Minibinder notes: the C-terminal aromatic site of a Tropicimonas DUF6647 domain-containing protein

The most distinctive residue of this site is a tryptophan, next to last in the target chain. It sits in a run of four aromatics, two tyrosines before it and a phenylalanine after it, that closes the protein. The target is the DUF6647 domain-containing protein from Tropicimonas, and the sequence shown may be only one domain of it. The binder is a minibinder of 78 residues. Structures and outcomes alike are computed: every effect described here is read from a structure prediction model's view of the interface, and no experiment has confirmed any of them.

Target sequence: MRWMLLAGLSASWPNCATADNCLFLSQSTHTVQVAEATDLWTWVTDKMEIDVEGKPPWICAVPEEILVSLRYGSDVSVPPAVGIEALYDSASRHVLVSDTWKGLDPASLSVLVHEFVHHAHAVTGRRFACAEHGEKEAYAVQAVWLKQWNLDLQTAIGIDDFTLLVLTTCSYYWF

Starting binder sequence: MSVEEKFERNIELFREALEKAREEYGDRMSRYHLRVEAPDEDGEEVVLEEEVDVPDGNESLLGNLVRMFGKKLRIEKA

Predicted starting complex, target first:
Amino acid sequence: MRWMLLAGLSASWPNCATADNCLFLSQSTHTVQVAEATDLWTWVTDKMEIDVEGKPPWICAVPEEILVSLRYGSDVSVPPAVGIEALYDSASRHVLVSDTWKGLDPASLSVLVHEFVHHAHAVTGRRFACAEHGEKEAYAVQAVWLKQWNLDLQTAIGIDDFTLLVLTTCSYYWF
Amino acid sequence: MSVEEKFERNIELFREALEKAREEYGDRMSRYHLRVEAPDEDGEEVVLEEEVDVPDGNESLLGNLVRMFGKKLRIEKA
Repeated sequence: MRWMLLAGLSASWPNCATADNCLFLSQSTHTVQVAEATDLWTWVTDKMEIDVEGKPPWICAVPEEILVSLRYGSDVSVPPAVGIEALYDSASRHVLVSDTWKGLDPASLSVLVHEFVHHAHAVTGRRFACAEHGEKEAYAVQAVWLKQWNLDLQTAIGIDDFTLLVLTTCSYYWF
Repeated sequence: MSVEEKFERNIELFREALEKAREEYGDRMSRYHLRVEAPDEDGEEVVLEEEVDVPDGNESLLGNLVRMFGKKLRIEKA
């Protein structure tokens, strides 16, 4: 057994037999086991028509305030437009989820679909004119996932059409 | 586009979005003063200001204003 997970957080792991790949981020983070992860990754890569060998990224639970800091920087004083449930960390190639995220229904699992698209971009070396164009594909694939459950981005994660436009348009277009 | 033209376009798009979604919002609005200081194409600092109505409790619309105007935006409730 290379990995040993304790209930809640653990800063101690057996030697090379166990390690929590999420501890590099902070002592308040830990690996989350998501039963659907492999199937979701396969679904995402199939929809994107890419052929990558099929391990999903590691998924790390992270305090929400760390997600806010990673997304907006520590010096931003305005509130975020939408609560942050997840991010993809390109350096580690891990998916970070809020420690309040549960993954218990199609709407919450669609959050992983979104971040798995970013992983697909990273492992295929895909480049964009701006980060928002990568978000455009991630939201598009997420919307296709949600449609299978008669959901959309607004009902599932509170993103209306205008917010989607803003999130998917390069910042230089605005100001 | 000039910085003034971008400012005006962003305000117009924001107001159009509110109009299209009018039935989804309640009647309660709060007025916000928006202020942006930015250099024009000659490097001269200009001040651009506008007031917008935002439905009470709609944090995503406030966040969209922040994303549209960036770190140079000052926004305060009137």

In target numbering, the closing aromatics are Tyr172, Tyr173, Trp174 and Phe175. Beside them lies a helix face with Phe162, Thr163, Val166 and Leu167, and at its edge the acidic residues Asp160 and Asp161. Arg71, Tyr72 and a loop containing Pro79 and Ala81 complete the site. In the starting model, two binder helices do most of the work. Helix 1 runs along the aromatic tail: Lys6, Arg9 and Asn10 hydrogen-bond to its backbone, while Leu13, Phe14 and Ala17 continue toward Trp174 and Phe162. Helix 2 covers the target helix with Leu61, Asn64, Arg67 and Met68. Each step below edits the parent sequence, meaning the best design so far.

The first step makes three edits, Arg28Ser+Leu61Met+Gly70Pro. Binder Arg28 and Gly70 sit in loops and have no lasting contact with the target, while Leu61, on helix 2, rests against target Phe162. Introducing Arg28Ser+Leu61Met+Gly70Pro into the binder is predicted to raise its affinity for the target, and all three edits are carried forward. Met61 keeps the Phe162 contact, Pro70 now touches Ser171, and Lys72 reaches Phe175. Leu13 shifts from Trp174 to Phe162, and Arg9 loses its packing on Tyr173. A likely contribution is the extra nonpolar surface of proline at 70, but the three edits are not separated.

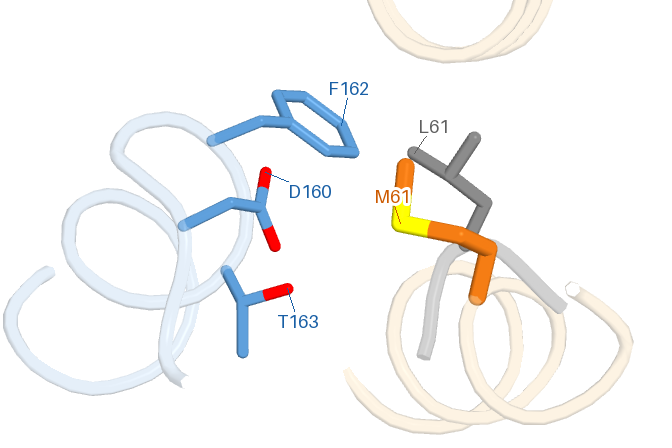
Close-up of Leu61Met, with the old side chain in gray, the new one in orange and the target's Asp160, Phe162 and Thr163 in blue. In every panel, a dashed line is a polar contact in that particular model; a bond that most other predictions lack is treated as absent in the text.

The next step is a single edit on helix 1, Asn10Leu. In the parent sequence, Asn10 hydrogen-bonds to the backbone of target Trp174 and also lies against its side chain. All told, the Asn10Leu variant is predicted to bind the target much more weakly, so Asn10 stays. Leu10 still touches Trp174 and adds Phe162, and Lys6 picks up contacts with Tyr173 and Trp174. However, both Asn10 and Arg9 lose their hydrogen bonds to the Trp174 backbone. The probable reason is that a nonpolar leucine cannot replace the polar contact asparagine makes here.

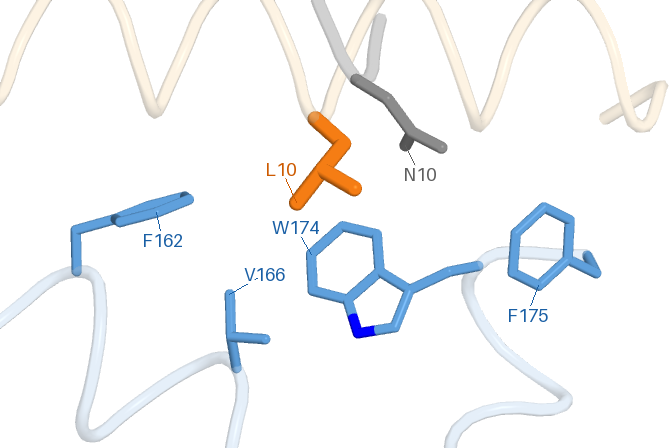
Close-up of Asn10Leu, with the target's Phe162, Val166, Trp174 and Phe175.

Position 10 is edited again in Asn10Gln+Leu13Ala+Ile75Ala. Asn10 has the Trp174 contacts just described, Leu13 lies on Phe162 one helical turn further along, and Ile75, on a strand, has no lasting contact. The predicted grip of the Asn10Gln+Leu13Ala+Ile75Ala variant on the target loosens greatly, and the parent sequence is unchanged. The model no longer places this binder reliably, so no new contacts can be read. Cutting Leu13 back to alanine removes nonpolar surface facing Phe162, which may be part of the cause, though the edits cannot be told apart.

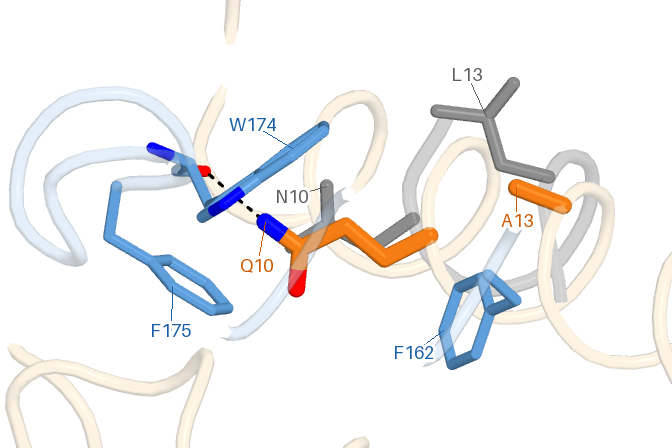
Close-up of Asn10Gln and Leu13Ala, with the target's Phe162, Trp174 and Phe175.

A different trio follows, Asn10Gly+Leu34Ile+Pro70Gly. Asn10 again holds Trp174, Leu34 sits on a strand without touching the target, and Pro70 meets Ser171. The thing to know about Asn10Gly+Leu34Ile+Pro70Gly is that it is predicted to weaken the interaction with the target, plainly though not drastically. None of the three is kept. Gly10 and Gly70 make no lasting contact, and Arg9, Leu13 and Lys72 each lose one, while Phe7 gains Phe175. Glycine has no side chain to offer at either position, which probably accounts for some of the loss.

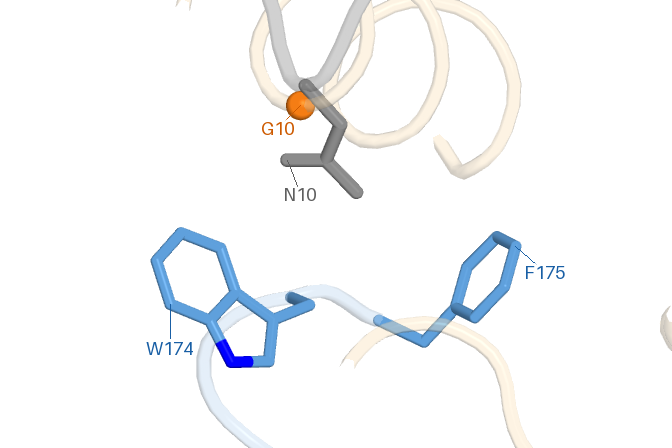
Close-up of Asn10Gly, with the target's Trp174 and Phe175.

The following step combines Arg9Val+Met68Pro+Phe69Tyr. Arg9 hydrogen-bonds to the backbone of Tyr173 and Trp174, Met68 on helix 2 sits among Phe162, Val166 and Trp174, and Phe69 just after it lies on Phe175. Arg9Val+Met68Pro+Phe69Tyr is, by prediction, a large loss for binding, and the parent sequence stands. The binder has no dependable placement in the new model. Valine cannot make arginine's polar contacts, and proline tends to disrupt helices, so either edit could be responsible.

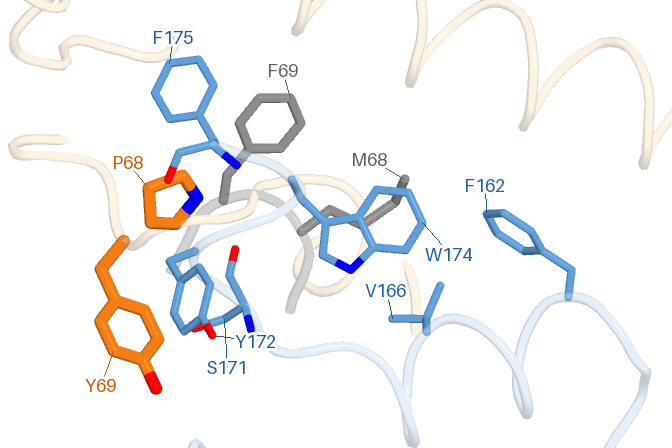
Close-up of Met68Pro and Phe69Tyr, with the variant laid onto the earlier design's pose and the target's Phe162, Val166, Ser171, Tyr172, Trp174 and Phe175.

Next comes Lys6Arg alone. Lys6, near the start of helix 1, runs along the ring of Phe175. Introduced into the parent sequence, Lys6Arg is predicted to produce no net change in binding to the target, and lysine is retained. Arg6 makes the same contact with Phe175. Both side chains are long and positively charged, which likely explains why the swap matters so little.

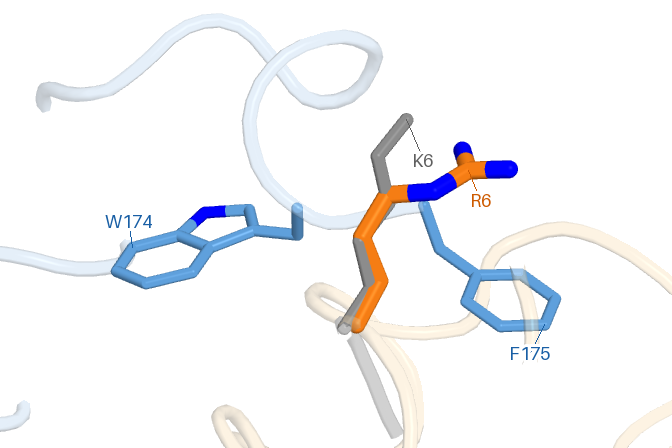
Close-up of Lys6Arg, with the target's Trp174 and Phe175.

Helix 2 is the subject of Asn64Asp, another single edit. Asn64 hydrogen-bonds to target Thr163 and packs against Phe162, Thr163 and Val166. Introducing Asn64Asp into the binder is predicted to lower its affinity for the target, by a clear margin, so Asn64 remains. Asp64 keeps every one of those contacts, but Leu13 loses Phe162. The new acid also sits close to the target's Asp160, and repulsion between two negative charges is the likely cost.

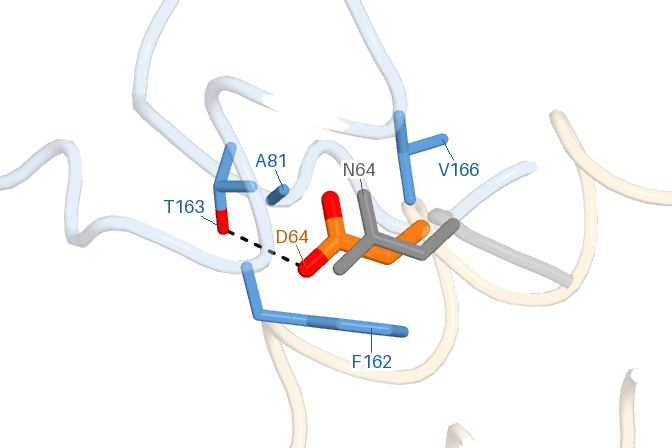
Close-up of Asn64Asp, with the target's Ala81, Phe162, Thr163 and Val166.

The step after that edits both ends of the binder with Val3Met+Lys6Ser+Pro70Val. Val3 and Lys6 both lie on Phe175, and Pro70 touches Ser171. All told, the Val3Met+Lys6Ser+Pro70Val variant is predicted to bind the target far more weakly, and nothing is carried forward. The model gives no trustworthy position for the binder. Serine is too short to replace lysine's reach across Phe175, a plausible factor, but the other two edits may share the blame.

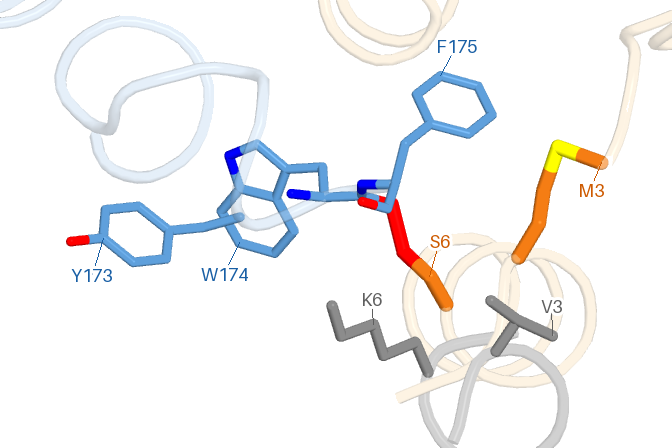
Close-up of Lys6Ser and Val3Met, with the target's Tyr173, Trp174 and Phe175.

Then come Leu13Arg+Val52Met+Met68Lys. Leu13 packs on Phe162, Met68 fills the space between Phe162, Val166 and Trp174, and Val52, on a strand, has no lasting contact. The predicted grip of the Leu13Arg+Val52Met+Met68Lys variant on the target loosens severely, and the parent sequence is left as it is. Again the pose is too uncertain to interpret. Two of the edits put positive charge where nonpolar side chains had met a largely nonpolar surface, which is the most likely difficulty.

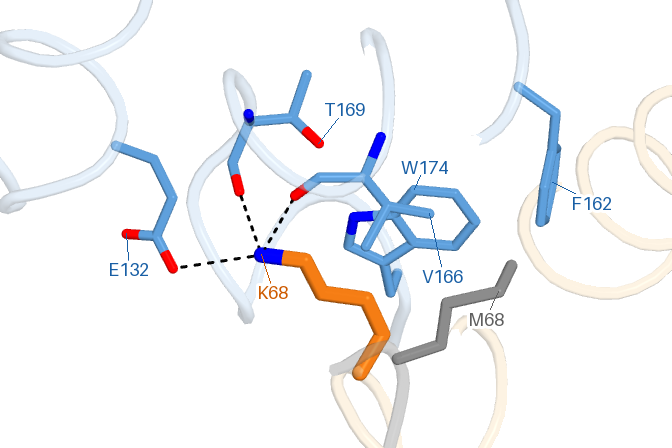
Close-up of Met68Lys, with the target's Glu132, Phe162, Val166, Thr169 and Trp174.

The surroundings of Phe175 change in Phe7Ala+Phe69Gly+Lys72Met. Phe69 and Lys72 both pack against Phe175, and Phe7 only grazes it. The thing to know about Phe7Ala+Phe69Gly+Lys72Met is that it is predicted to weaken the interaction with the target heavily, so all three positions keep their residues. No confident arrangement is left to describe. Losing two aromatic rings near Phe175 may be the cause, though the step cannot say which edit counts most.

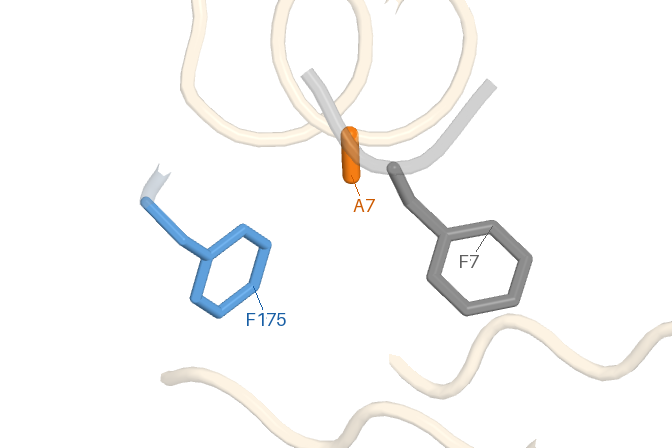
Close-up of Phe7Ala, with the variant laid onto the earlier design's pose and the target's Phe175.

Now a single edit further along helix 1, Ala17Arg. Ala17 makes one small contact, with Phe162, close to Asp160 and Asp161. Ala17Arg is, by prediction, a gain for binding, and Arg17 joins the parent sequence. It still touches Phe162 and forms salt bridges with both aspartates. Elsewhere, Val66 and Arg67 gain contacts with Tyr72, and Ile75 meets Pro79. The attraction between a positive side chain and two acids is the likely reason.

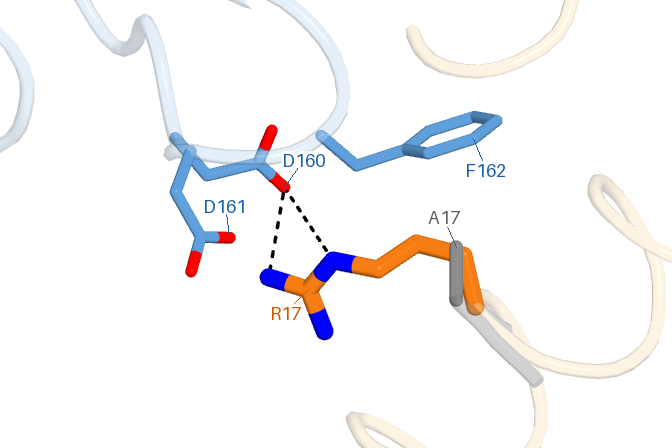
Close-up of Ala17Arg, with the target's Asp160, Asp161 and Phe162.

With Arg17 in place, the next step is Phe7Tyr+Arg67Val+Lys72Gln. Phe7 grazes Phe175, and Lys72 packs on it. Arg67 hydrogen-bonds to Tyr72 and packs on Val166 and Leu167, but lies close to target Arg71, which has the same charge. Introduced into the parent sequence, Phe7Tyr+Arg67Val+Lys72Gln is predicted to produce a gain in binding to the target, and all three edits are kept. Val67 holds on to Val166, Tyr7 lightly touches Trp174 and Phe175, and Gln72 has no lasting contact. Lys6 gains a hydrogen bond to the Tyr172 backbone and packs on Trp174, and Arg9 regains Tyr173. Against that, Val3 loses Phe175, Arg9 loses the Trp174 backbone, and Arg17 keeps only Asp160. Relief of the repulsion at Arg71 is a reasonable inference, but not an isolated one.

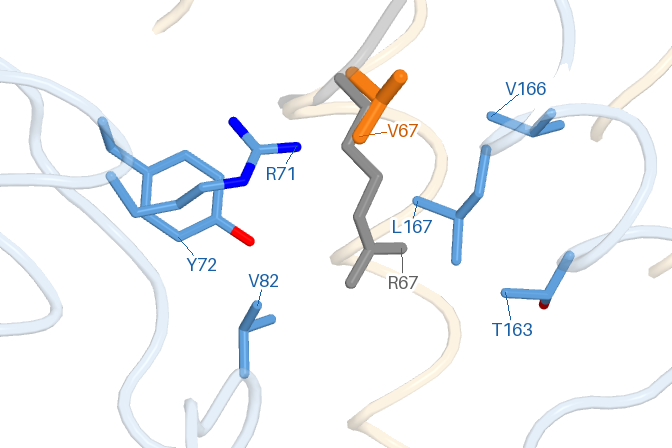
Close-up of Arg67Val, with the target's Arg71, Tyr72, Val82, Thr163, Val166 and Leu167.

From this parent, the next edits are Lys6Glu+Leu13Phe+Leu62Met. Lys6 hydrogen-bonds to the Tyr172 backbone and lies on Trp174 and Phe175, Leu13 packs on Trp174, and Leu62 on helix 2 packs on Pro79. Introducing Lys6Glu+Leu13Phe+Leu62Met into the binder is predicted to lower its affinity for the target sharply, and none of them is adopted. The model loses a reliable pose. Glutamate reverses the charge at position 6, a likely problem, but the larger ring at 13 could also contribute.

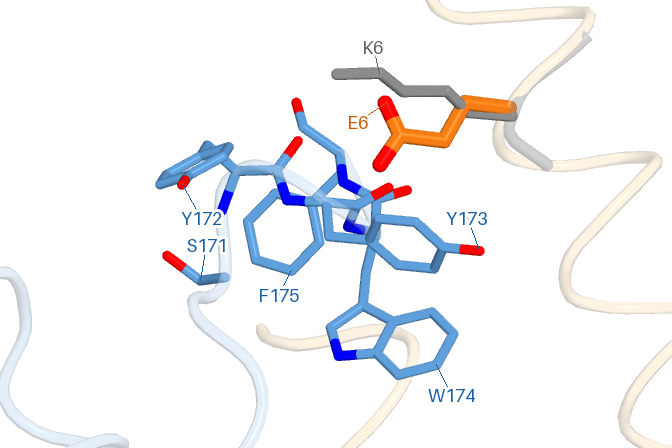
Close-up of Lys6Glu, with the variant laid onto the earlier design's pose and the target's Ser171, Tyr172, Tyr173, Trp174 and Phe175.

Another trio is Asn10Gly+Arg17Leu+Pro70Gly. Asn10 holds the backbone and ring of Trp174, Arg17 has its salt bridge with Asp160 and its contact with Phe162, and Pro70 now packs on Phe175. All told, the Asn10Gly+Arg17Leu+Pro70Gly variant is predicted to bind the target much more weakly, so the parent sequence keeps all three residues. No settled placement emerges. Leucine carries no charge to pair with Asp160, which probably adds to whatever the two glycines cost.

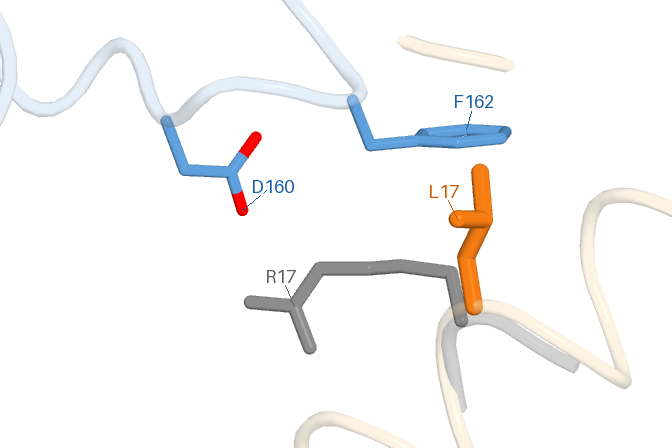
Close-up of Arg17Leu, with the variant laid onto the earlier design's pose and the target's Asp160 and Phe162.

The last step is Asn10Leu+Asn64Gly+Phe69Leu. Asn10 is bonded to the Trp174 backbone, Asn64 to Thr163, and Phe69 only brushes Phe175. The predicted grip of the Asn10Leu+Asn64Gly+Phe69Leu variant on the target loosens by a large margin, and the parent sequence stands. Leu10 still packs on Trp174, Leu69 now packs on Phe175, and Tyr7, Phe14 and Met61 gain contacts. Gly64 keeps only faint ones, and Lys6 and Arg9 lose hydrogen bonds to the tail's backbone. The likely reason is that added nonpolar contact does not make up for the lost polar ones.

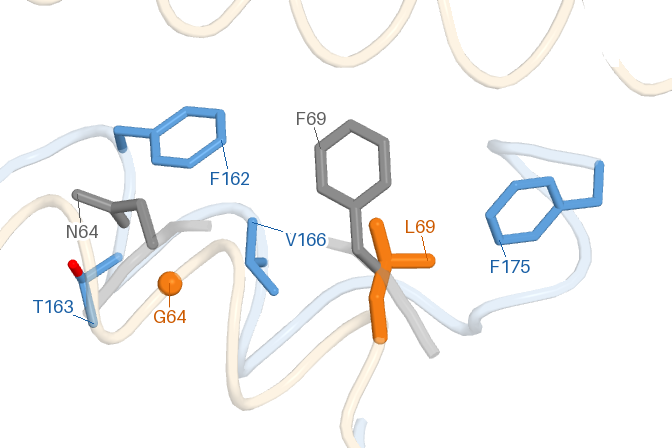
Close-up of Asn64Gly and Phe69Leu, with the target's Phe162, Thr163, Val166 and Phe175.

The overall best is therefore the sequence reached with Phe7Tyr+Arg67Val+Lys72Gln, which also carries Arg28Ser, Leu61Met, Gly70Pro and Ala17Arg. It is predicted to bind far better than the starting design.

Final binder sequence: MSVEEKYERNIELFRERLEKAREEYGDSMSRYHLRVEAPDEDGEEVVLEEEVDVPDGNESMLGNLVVMFPKQLRIEKA

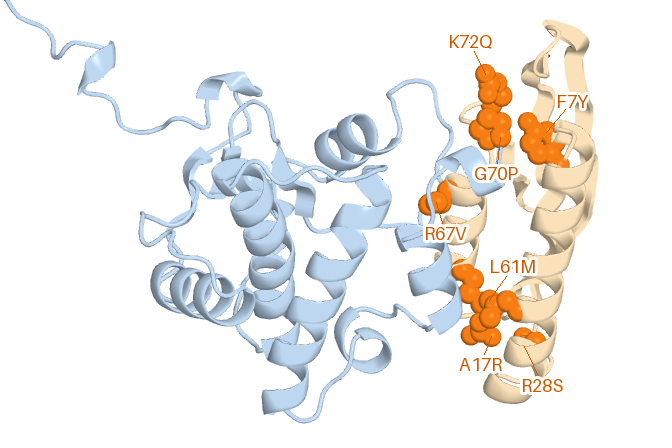
The whole final complex, with the target in pale blue, the binder in pale orange and the side chains that differ from the start as orange spheres.

What this target wants, as far as the predictions go, is a helix that pairs polar contacts to the tail's backbone with nonpolar cover over its rings. Position 10 favors asparagine: leucine alone costs a great deal, and glutamine and glycine appear only in losing combinations. Position 6 favors a long, positive side chain, since arginine matches lysine, while serine and glutamate occur only in combinations that lose heavily. Arg9 bonds to the same backbone, and its one replacement, valine, is in a losing trio.

Facing Phe162 and Trp174, the predictions favor nonpolar side chains at 13 and 68. Alanine, arginine and phenylalanine at 13, and proline and lysine at 68, all come in losing groups, so their separate costs remain unknown. Position 17 favors arginine, whose gain is isolated and fits the nearby acids. Position 64 favors a neutral, polar asparagine; aspartate alone is worse, probably because of Asp160.

Near Arg71, valine at 67 belongs to a winning trio, which suggests, without proving, that a positive charge is best avoided there. Proline at 70 also arrives with a gain, and glycine and valine in its place appear only among losses. Around Phe175, the predictions give no reason to replace Phe69, whose tyrosine, glycine and leucine versions all fall in losing combinations. In short, they favor keeping the polar contacts to the tail, placing positive charge beside Asp160 and not beside Arg71, and not trading a backbone hydrogen bond for more nonpolar surface.